Q: What surface of the target does the binder cover?

A: The binder, a nanobody, covers a patch of helices, strands and loops on 6-carboxy-5,6,7,8-tetrahydropterin synthase, where charged side chains mix with hydrophobic ones. All structures and effects on binding here are computed estimates, untested by experiment.

Q: Take these sequences, numbered sequentially rather than by an antibody scheme.

Target: MAAFRIRVNHENLKFSSAHFVLFGNGQCESLHGHNYRAWVELEGSLQPSDYVMDFLAVKPLLKQICERLDHRMLLPTENEDLKIREGSSVVEVIYGAKQYSFPAEDVLLLPIHNATAELLARYICGELKTEIKNRYGGEGVVTIRVGVQESFGQEASYEEAF

Starting nanobody: QVQLVETGGGLVQPGGSLRLSCTASGFVLKLYDVTWYRQAPGKQRELVAVIDGNRDKTNYTDSVRGRFTISRDNTKNMVYLQMNSLKPEDTAVYYCNVAARNSWGQGTQVTVSS

Each candidate makes swaps in the template, the best nanobody so far. What happens with tyrosine in place of Val28?

A: It is predicted to destabilize the complex greatly. In CDR1, Val28 rests against the target's Glu86 and hydrogen-bonds to it through the backbone. An aromatic ring may be too bulky here, though the candidate has no reliable pose to confirm that.

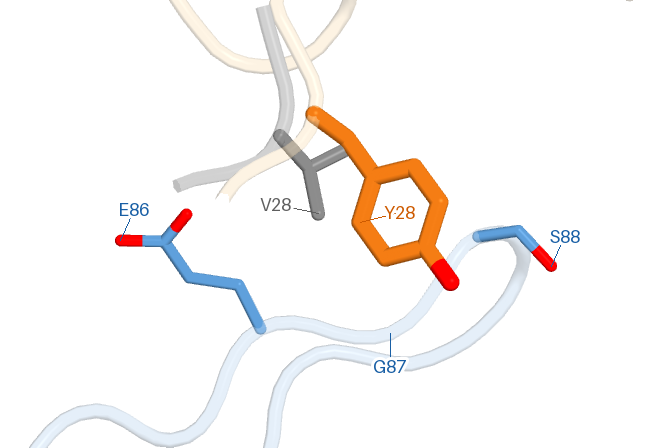
Tyrosine in place of Val28 near the target's Glu86, Gly87 and Ser88, with the old side chain gray, the new one orange and target residues blue. Only one of the repeated predictions is pictured each time, with dashes for its possible hydrogen bonds; only those that persist from model to model count as bonds in the text.

Q: What about aspartate in place of Val28 and tyrosine in place of Asp33?

A: This candidate is far inferior by the score, and its placement is uncertain. Aspartate would put a negative charge beside the target's Glu86, while tyrosine gives up Asp33's salt bridge to the target's Arg68. Either could contribute.

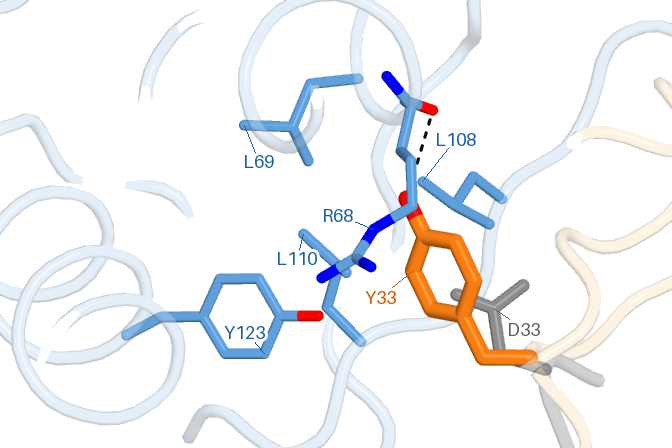
Tyrosine in place of Asp33, with the target's Arg68, Leu108 and Tyr123.

Q: And asparagine in place of Asp33, with isoleucine in place of Val50?

A: The pair is predicted to stabilize the complex and becomes the template. Neutral Asn33 only grazes the target's Arg68, Leu108 and Tyr123, but the binder's Asp52 takes over the salt bridge to Arg68. In CDR2, Ile50 leans on that arginine, where valine made no lasting contact. Arg68 may be better served this way, though neither swap can be credited alone.

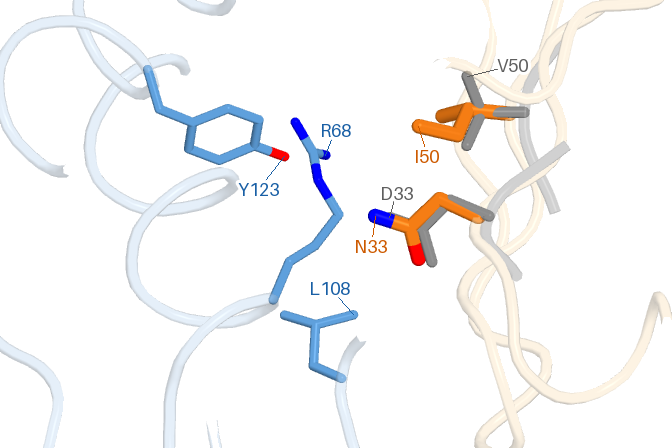
Asparagine in place of Asp33 and isoleucine in place of Val50, with the target's Arg68, Leu108 and Tyr123.

Q: How does leucine in place of Val28 fare with phenylalanine in place of Leu31?

A: By the score it is much inferior. Leu31, in CDR1, nestles among the target's Glu86, Val91, Ala104 and Leu109. Both swaps add bulk and might crowd the loop, but no dependable pose emerges.

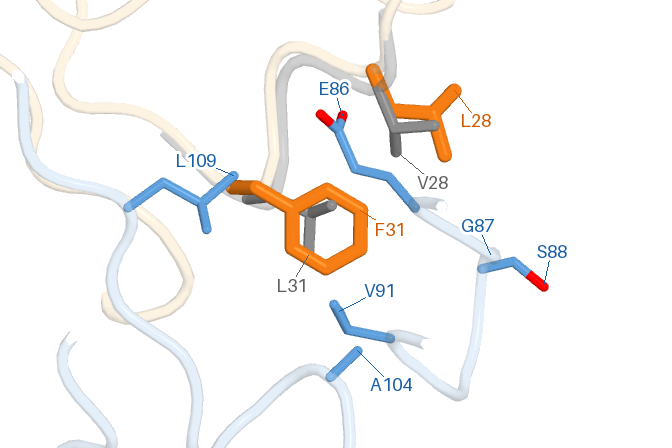
Phenylalanine in place of Leu31 and leucine in place of Val28, with the target's Glu86, Val91, Ala104 and Leu109.

Q: What follows from tyrosine in place of Asn54 and glutamate in place of Arg55?

A: Strong destabilization is predicted, with the binding geometry unresolved. In CDR2, Asn54 hydrogen-bonds to the target's backbone at Ala104, and Arg55 does so at Asp70 and His71. Glutamate might seem a good partner for the target's nearby Arg72, but it cannot donate hydrogen bonds to backbone carbonyls. Tyrosine also replaces a compact amide with a large ring.

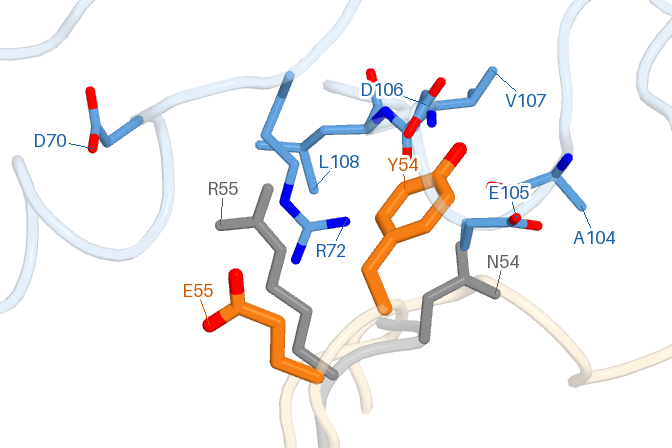
Tyrosine in place of Asn54 and glutamate in place of Arg55, laid onto the earlier pose near the target's Asp70, Arg72 and Ala104.

Q: Suppose we have arginine in place of Tyr32 and glycine in place of Arg55?

A: That is far inferior by the score. Tyr32, in CDR1, hydrogen-bonds to the target's Glu86 and lies against Leu109. Arginine could pair with the glutamate but may replace the ring poorly, and glycine removes everything Arg55's side chain offers. The modeled arrangement is too uncertain to say more.

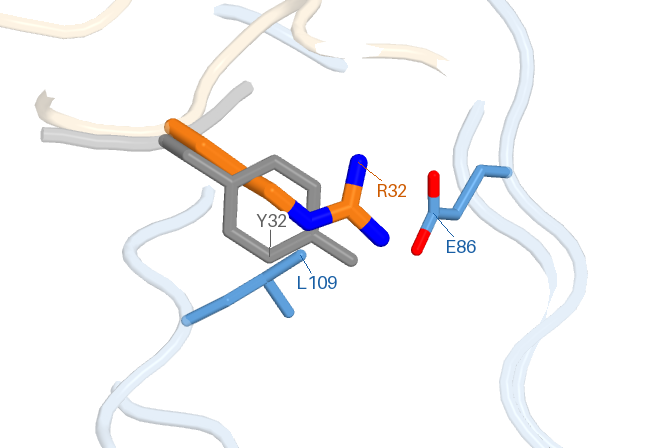
Arginine in place of Tyr32, laid onto the earlier pose beside the target's Glu86 and Leu109.

Q: What does serine in place of Arg55 do alone?

A: It is predicted to destabilize the complex severely, leaving no trustworthy pose. Serine is probably too short to reach the target's backbone at Asp70 and His71 or to lie along Arg72. Those contacts appear to outweigh the repulsion between the arginines.

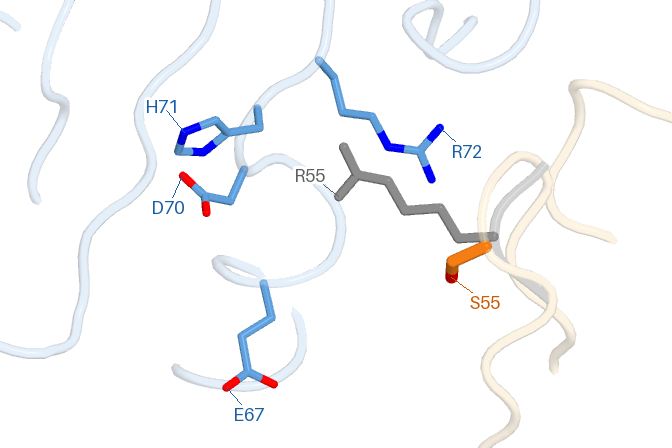
Serine in place of Arg55, laid onto the earlier pose near the target's Asp70, His71 and Arg72.

Q: How about arginine in place of Ile50 and leucine in place of Gly53?

A: The result is greatly inferior by the score, without a clear docking position. Ile50 contacts the target's Arg68, which another arginine could repel. Gly53 hydrogen-bonds through its backbone to the target's Arg72, and a side chain might disturb that part of CDR2.

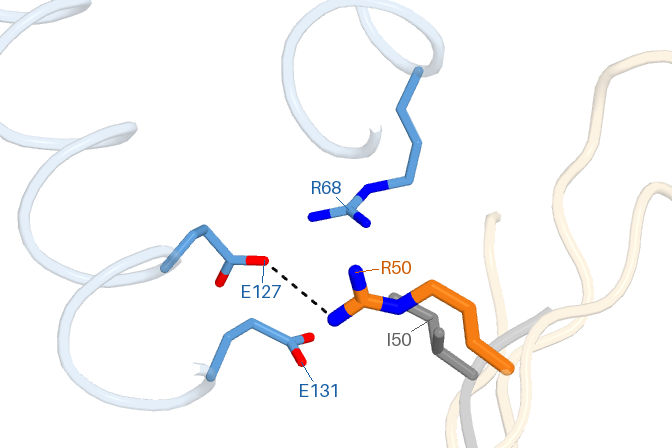
Arginine in place of Ile50, with the target's Arg68, Glu127 and Glu131.

Q: And valine in place of Leu31?

A: This swap is predicted to destabilize the complex sharply. Valine is hydrophobic too, but shorter and branched nearer the backbone, so it may miss leucine's fit against the target's Val91, Ala104 and Leu109. That is an inference, since its pose is unreliable.

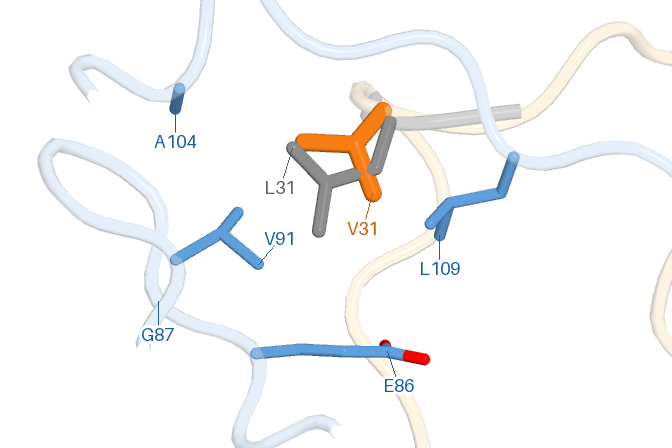
Valine in place of Leu31, laid onto the earlier pose among the target's Val91, Ala104 and Leu109.

Q: What of proline in place of Val28, arginine in place of Tyr32 and aspartate in place of Asn54?

A: Together they are far inferior by the score and yield no convincing placement. Proline lacks the backbone NH that could bond to the target's Glu86, and arginine removes the ring beside it. Aspartate loses Asn54's hydrogen-bond donor and brings negative charge toward the target's Glu105.

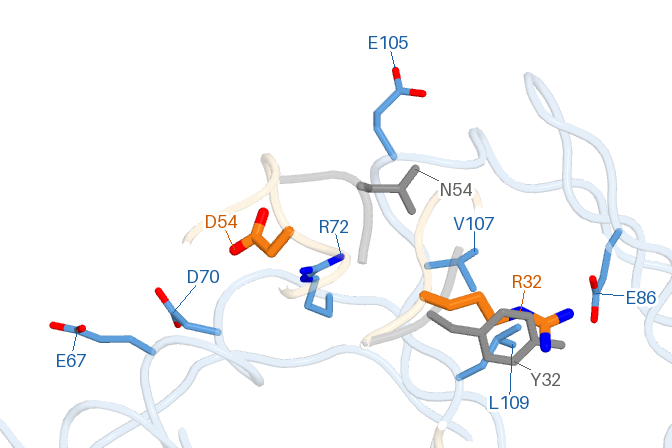
Aspartate in place of Asn54 and arginine in place of Tyr32, laid onto the earlier pose near the target's Glu86, Glu105 and Leu109.

Q: Consider valine in place of Leu31, tyrosine in place of Lys57 and valine in place of Asn59.

A: A large destabilization is predicted, and the pose is indeterminate. The CDR2 swaps forfeit Lys57's salt bridge to the target's Glu67 and Asn59's hydrogen bond to the target's Gln64. Since Val31 fares poorly alone, their own cost is unknown.

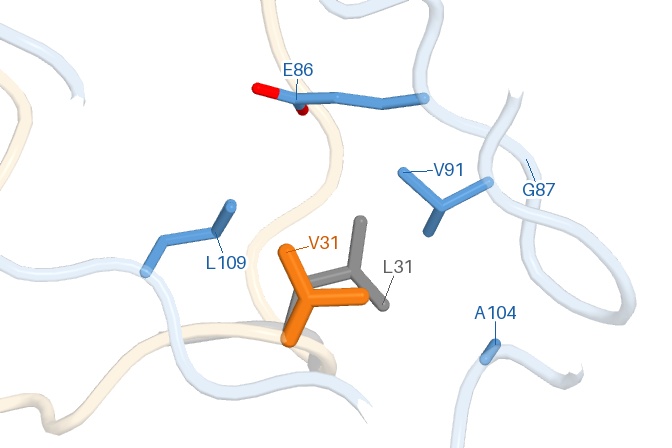
Valine in place of Leu31, laid onto the earlier pose with the target's Glu86, Val91 and Leu109.

Q: What comes of phenylalanine in place of Val28, arginine in place of Lys30 and glycine in place of Asn54?

A: The score rates this candidate much inferior, and its orientation is doubtful. Lys30 hydrogen-bonds to the target's backbone at Ser88, as arginine conceivably could. However, another ring arrives beside the target's Glu86, and glycine removes the amide that reaches Ala104, so the cause is ambiguous.

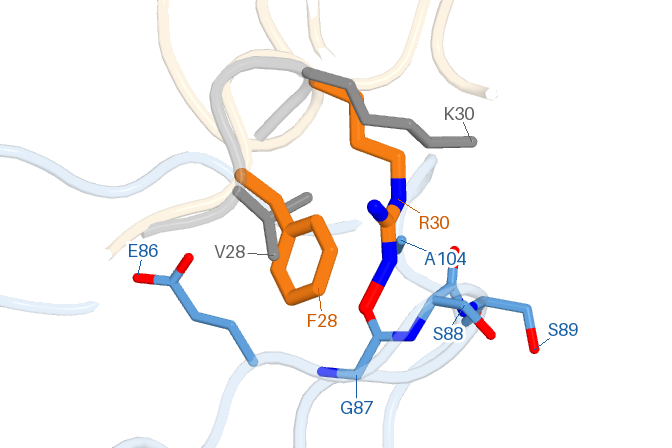
Phenylalanine in place of Val28 and arginine in place of Lys30, with the target's Glu86, Gly87 and Ser88.

Q: And asparagine in place of Val28, threonine in place of Asn59 and methionine in place of Ala99?

A: These are predicted to destabilize the complex heavily, with no settled pose. Asparagine loses valine's branched, nonpolar shape beside the target's Glu86, and threonine may fall short of Gln64. Methionine adds bulk in CDR3, where Ala99 just brushes the target's Pro111.

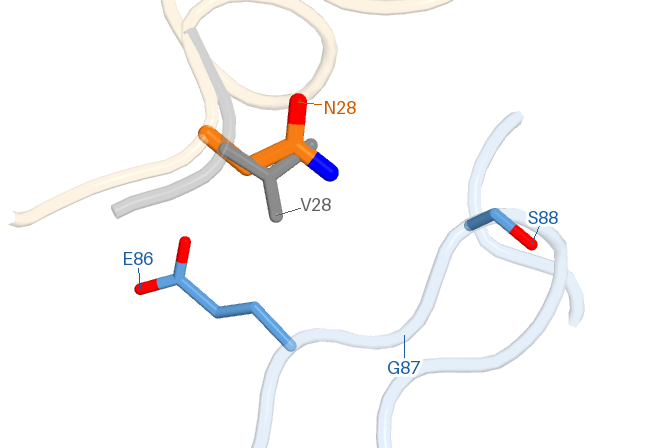
Asparagine in place of Val28, with the target's Glu86, Gly87 and Ser88.

Q: How does arginine in place of Asp52 turn out?

A: It is far inferior by the score. Asp52, in CDR2, forms a salt bridge with the target's Arg68. Reversing its charge probably turns attraction into repulsion, although the new contacts cannot be modeled with confidence.

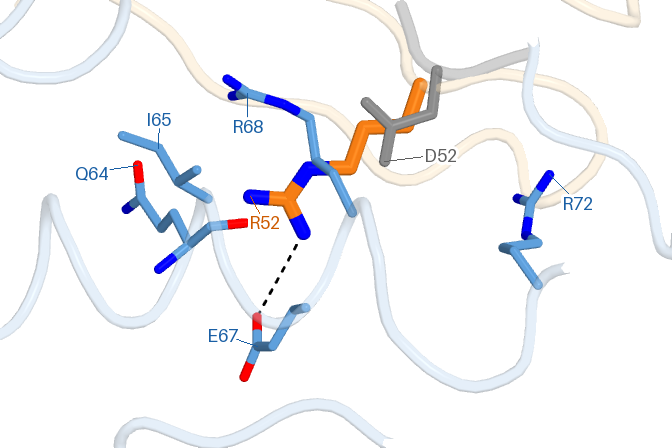
Arginine in place of Asp52, with the target's Glu67, Arg68 and Arg72.

Q: What about histidine in place of Phe27, threonine in place of Ile50 and aspartate in place of Asn59?

A: This candidate is superior by the score and is the new template. In CDR1, Phe27 hardly meets the target's Glu86, whereas His27 sits against it and forms a hydrogen bond. Asp59 trades a hydrogen bond with the target's Gln64 for a salt bridge with Arg135. Thr50 loses steady contact with the target's Arg68. The new polar pairings may outweigh that loss, but their shares cannot be separated.

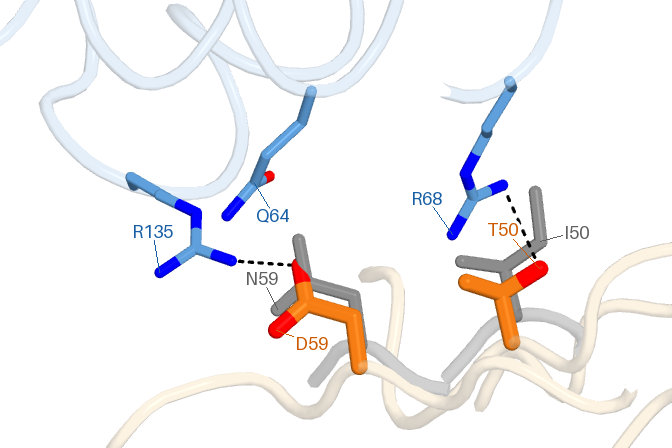
Aspartate in place of Asn59 and threonine in place of Ile50, with the target's Gln64, Arg68 and Arg135.

Q: And glycine in place of Arg101?

A: It is predicted to stabilize the complex greatly, and is carried forward. Arg101, in CDR3, contacts the target's Thr77 and forms a salt bridge with Glu86, while glycine merely skims Glu127. The binder's Ala100 also loses its hydrogen bond to Thr77.

The gains lie elsewhere. The binder's Leu31 makes a backbone-to-backbone hydrogen bond with the target's Leu109, Gln1 bonds through its backbone to the target's Glu78, and Lys30 regains contact with the target's Ser88. Removing the long side chain may let the nanobody settle more closely.

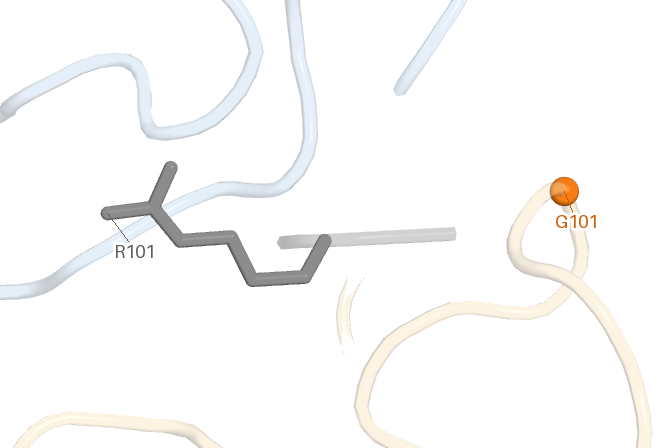
Glycine in place of Arg101, with the old binder laid onto the new pose and no target residue close enough to draw.

Q: What happens with isoleucine in place of Asn33, valine in place of Ala99 and serine in place of Gly101?

A: That combination is far inferior by the score. Ile33 keeps contact with the target's Arg68 and adds Leu108, but Val99 meets Glu127 instead of alanine's partners, Pro111 and Tyr123. Ser101 has no consistent contact. The binder also loses the hydrogen bonds from Gln1 to Glu78 and Gly53 to Arg72, along with Tyr32's contact with Thr77. Added bulk may shift the whole interface.

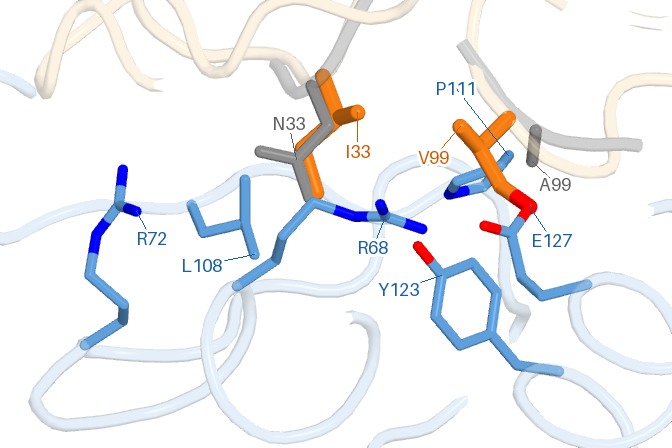
Valine in place of Ala99 and isoleucine in place of Asn33, with the target's Arg68, Leu108, Pro111, Tyr123 and Glu127.

Q: And serine in place of Val28, tyrosine in place of Leu31 and leucine in place of Val98?

A: The prediction is a strongly destabilized complex with no credible pose. Serine offers less surface to the target's Glu86 and Gly87, and tyrosine may overfill Leu31's niche. In CDR3, leucine could upset Val98's fit against the target's Pro111.

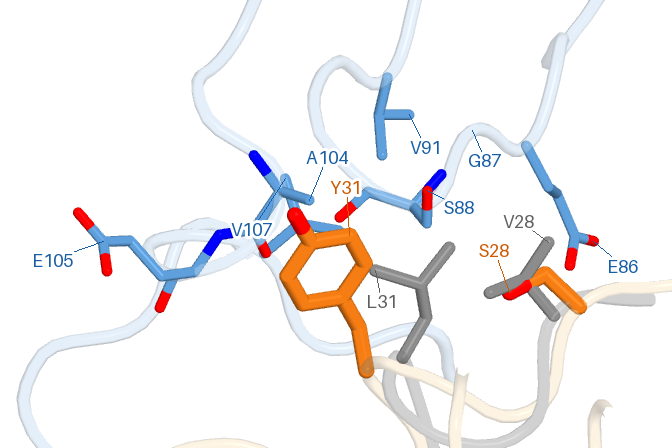
Tyrosine in place of Leu31 and serine in place of Val28, laid onto the earlier pose near the target's Glu86, Gly87, Val91 and Ala104.

Q: Which design is best overall?

A: The template carrying His27, Asn33, Thr50, Asp59 and Gly101. It is far superior to the start by the score, and its interface is modeled with confidence.

Final nanobody: QVQLVETGGGLVQPGGSLRLSCTASGHVLKLYNVTWYRQAPGKQRELVATIDGNRDKTDYTDSVRGRFTISRDNTKNMVYLQMNSLKPEDTAVYYCNVAAGNSWGQGTQVTVSS

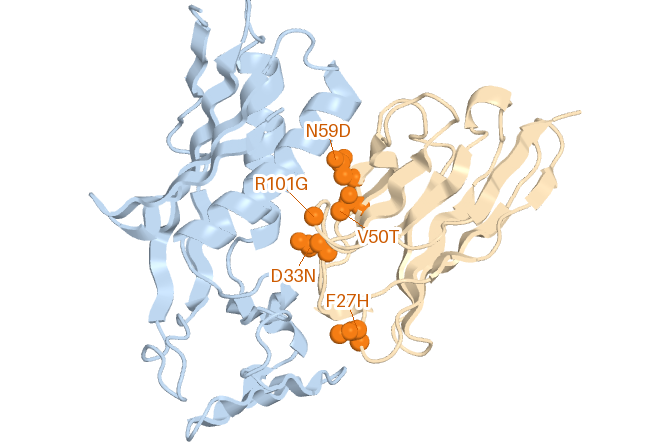
The whole final complex, with the target pale blue, the binder pale orange and side chains that differ from the start as orange spheres.

Q: What does this target want from a binder?

A: The predictions favor a closely fitted CDR1, with Val28 beside the target's Glu86, His27 and Tyr32 hydrogen-bonding to that glutamate, and Leu31 among the target's Val91, Ala104 and Leu109. In CDR2 they favor acidic Asp52 facing the target's Arg68, with Asn54's amide and Arg55's long side chain reaching the target's backbone. In CDR3 they favor small residues, with Ala99 against the target's Pro111 and Tyr123 and, most clearly, glycine at 101.

They argue against an aromatic ring at binder position 28, shortening Leu31 or Arg55, a positive charge at 52, and keeping arginine at 101 just for its salt bridge. Those lessons rest on single swaps, while the other preferences come from contacts and combined swaps and are less certain.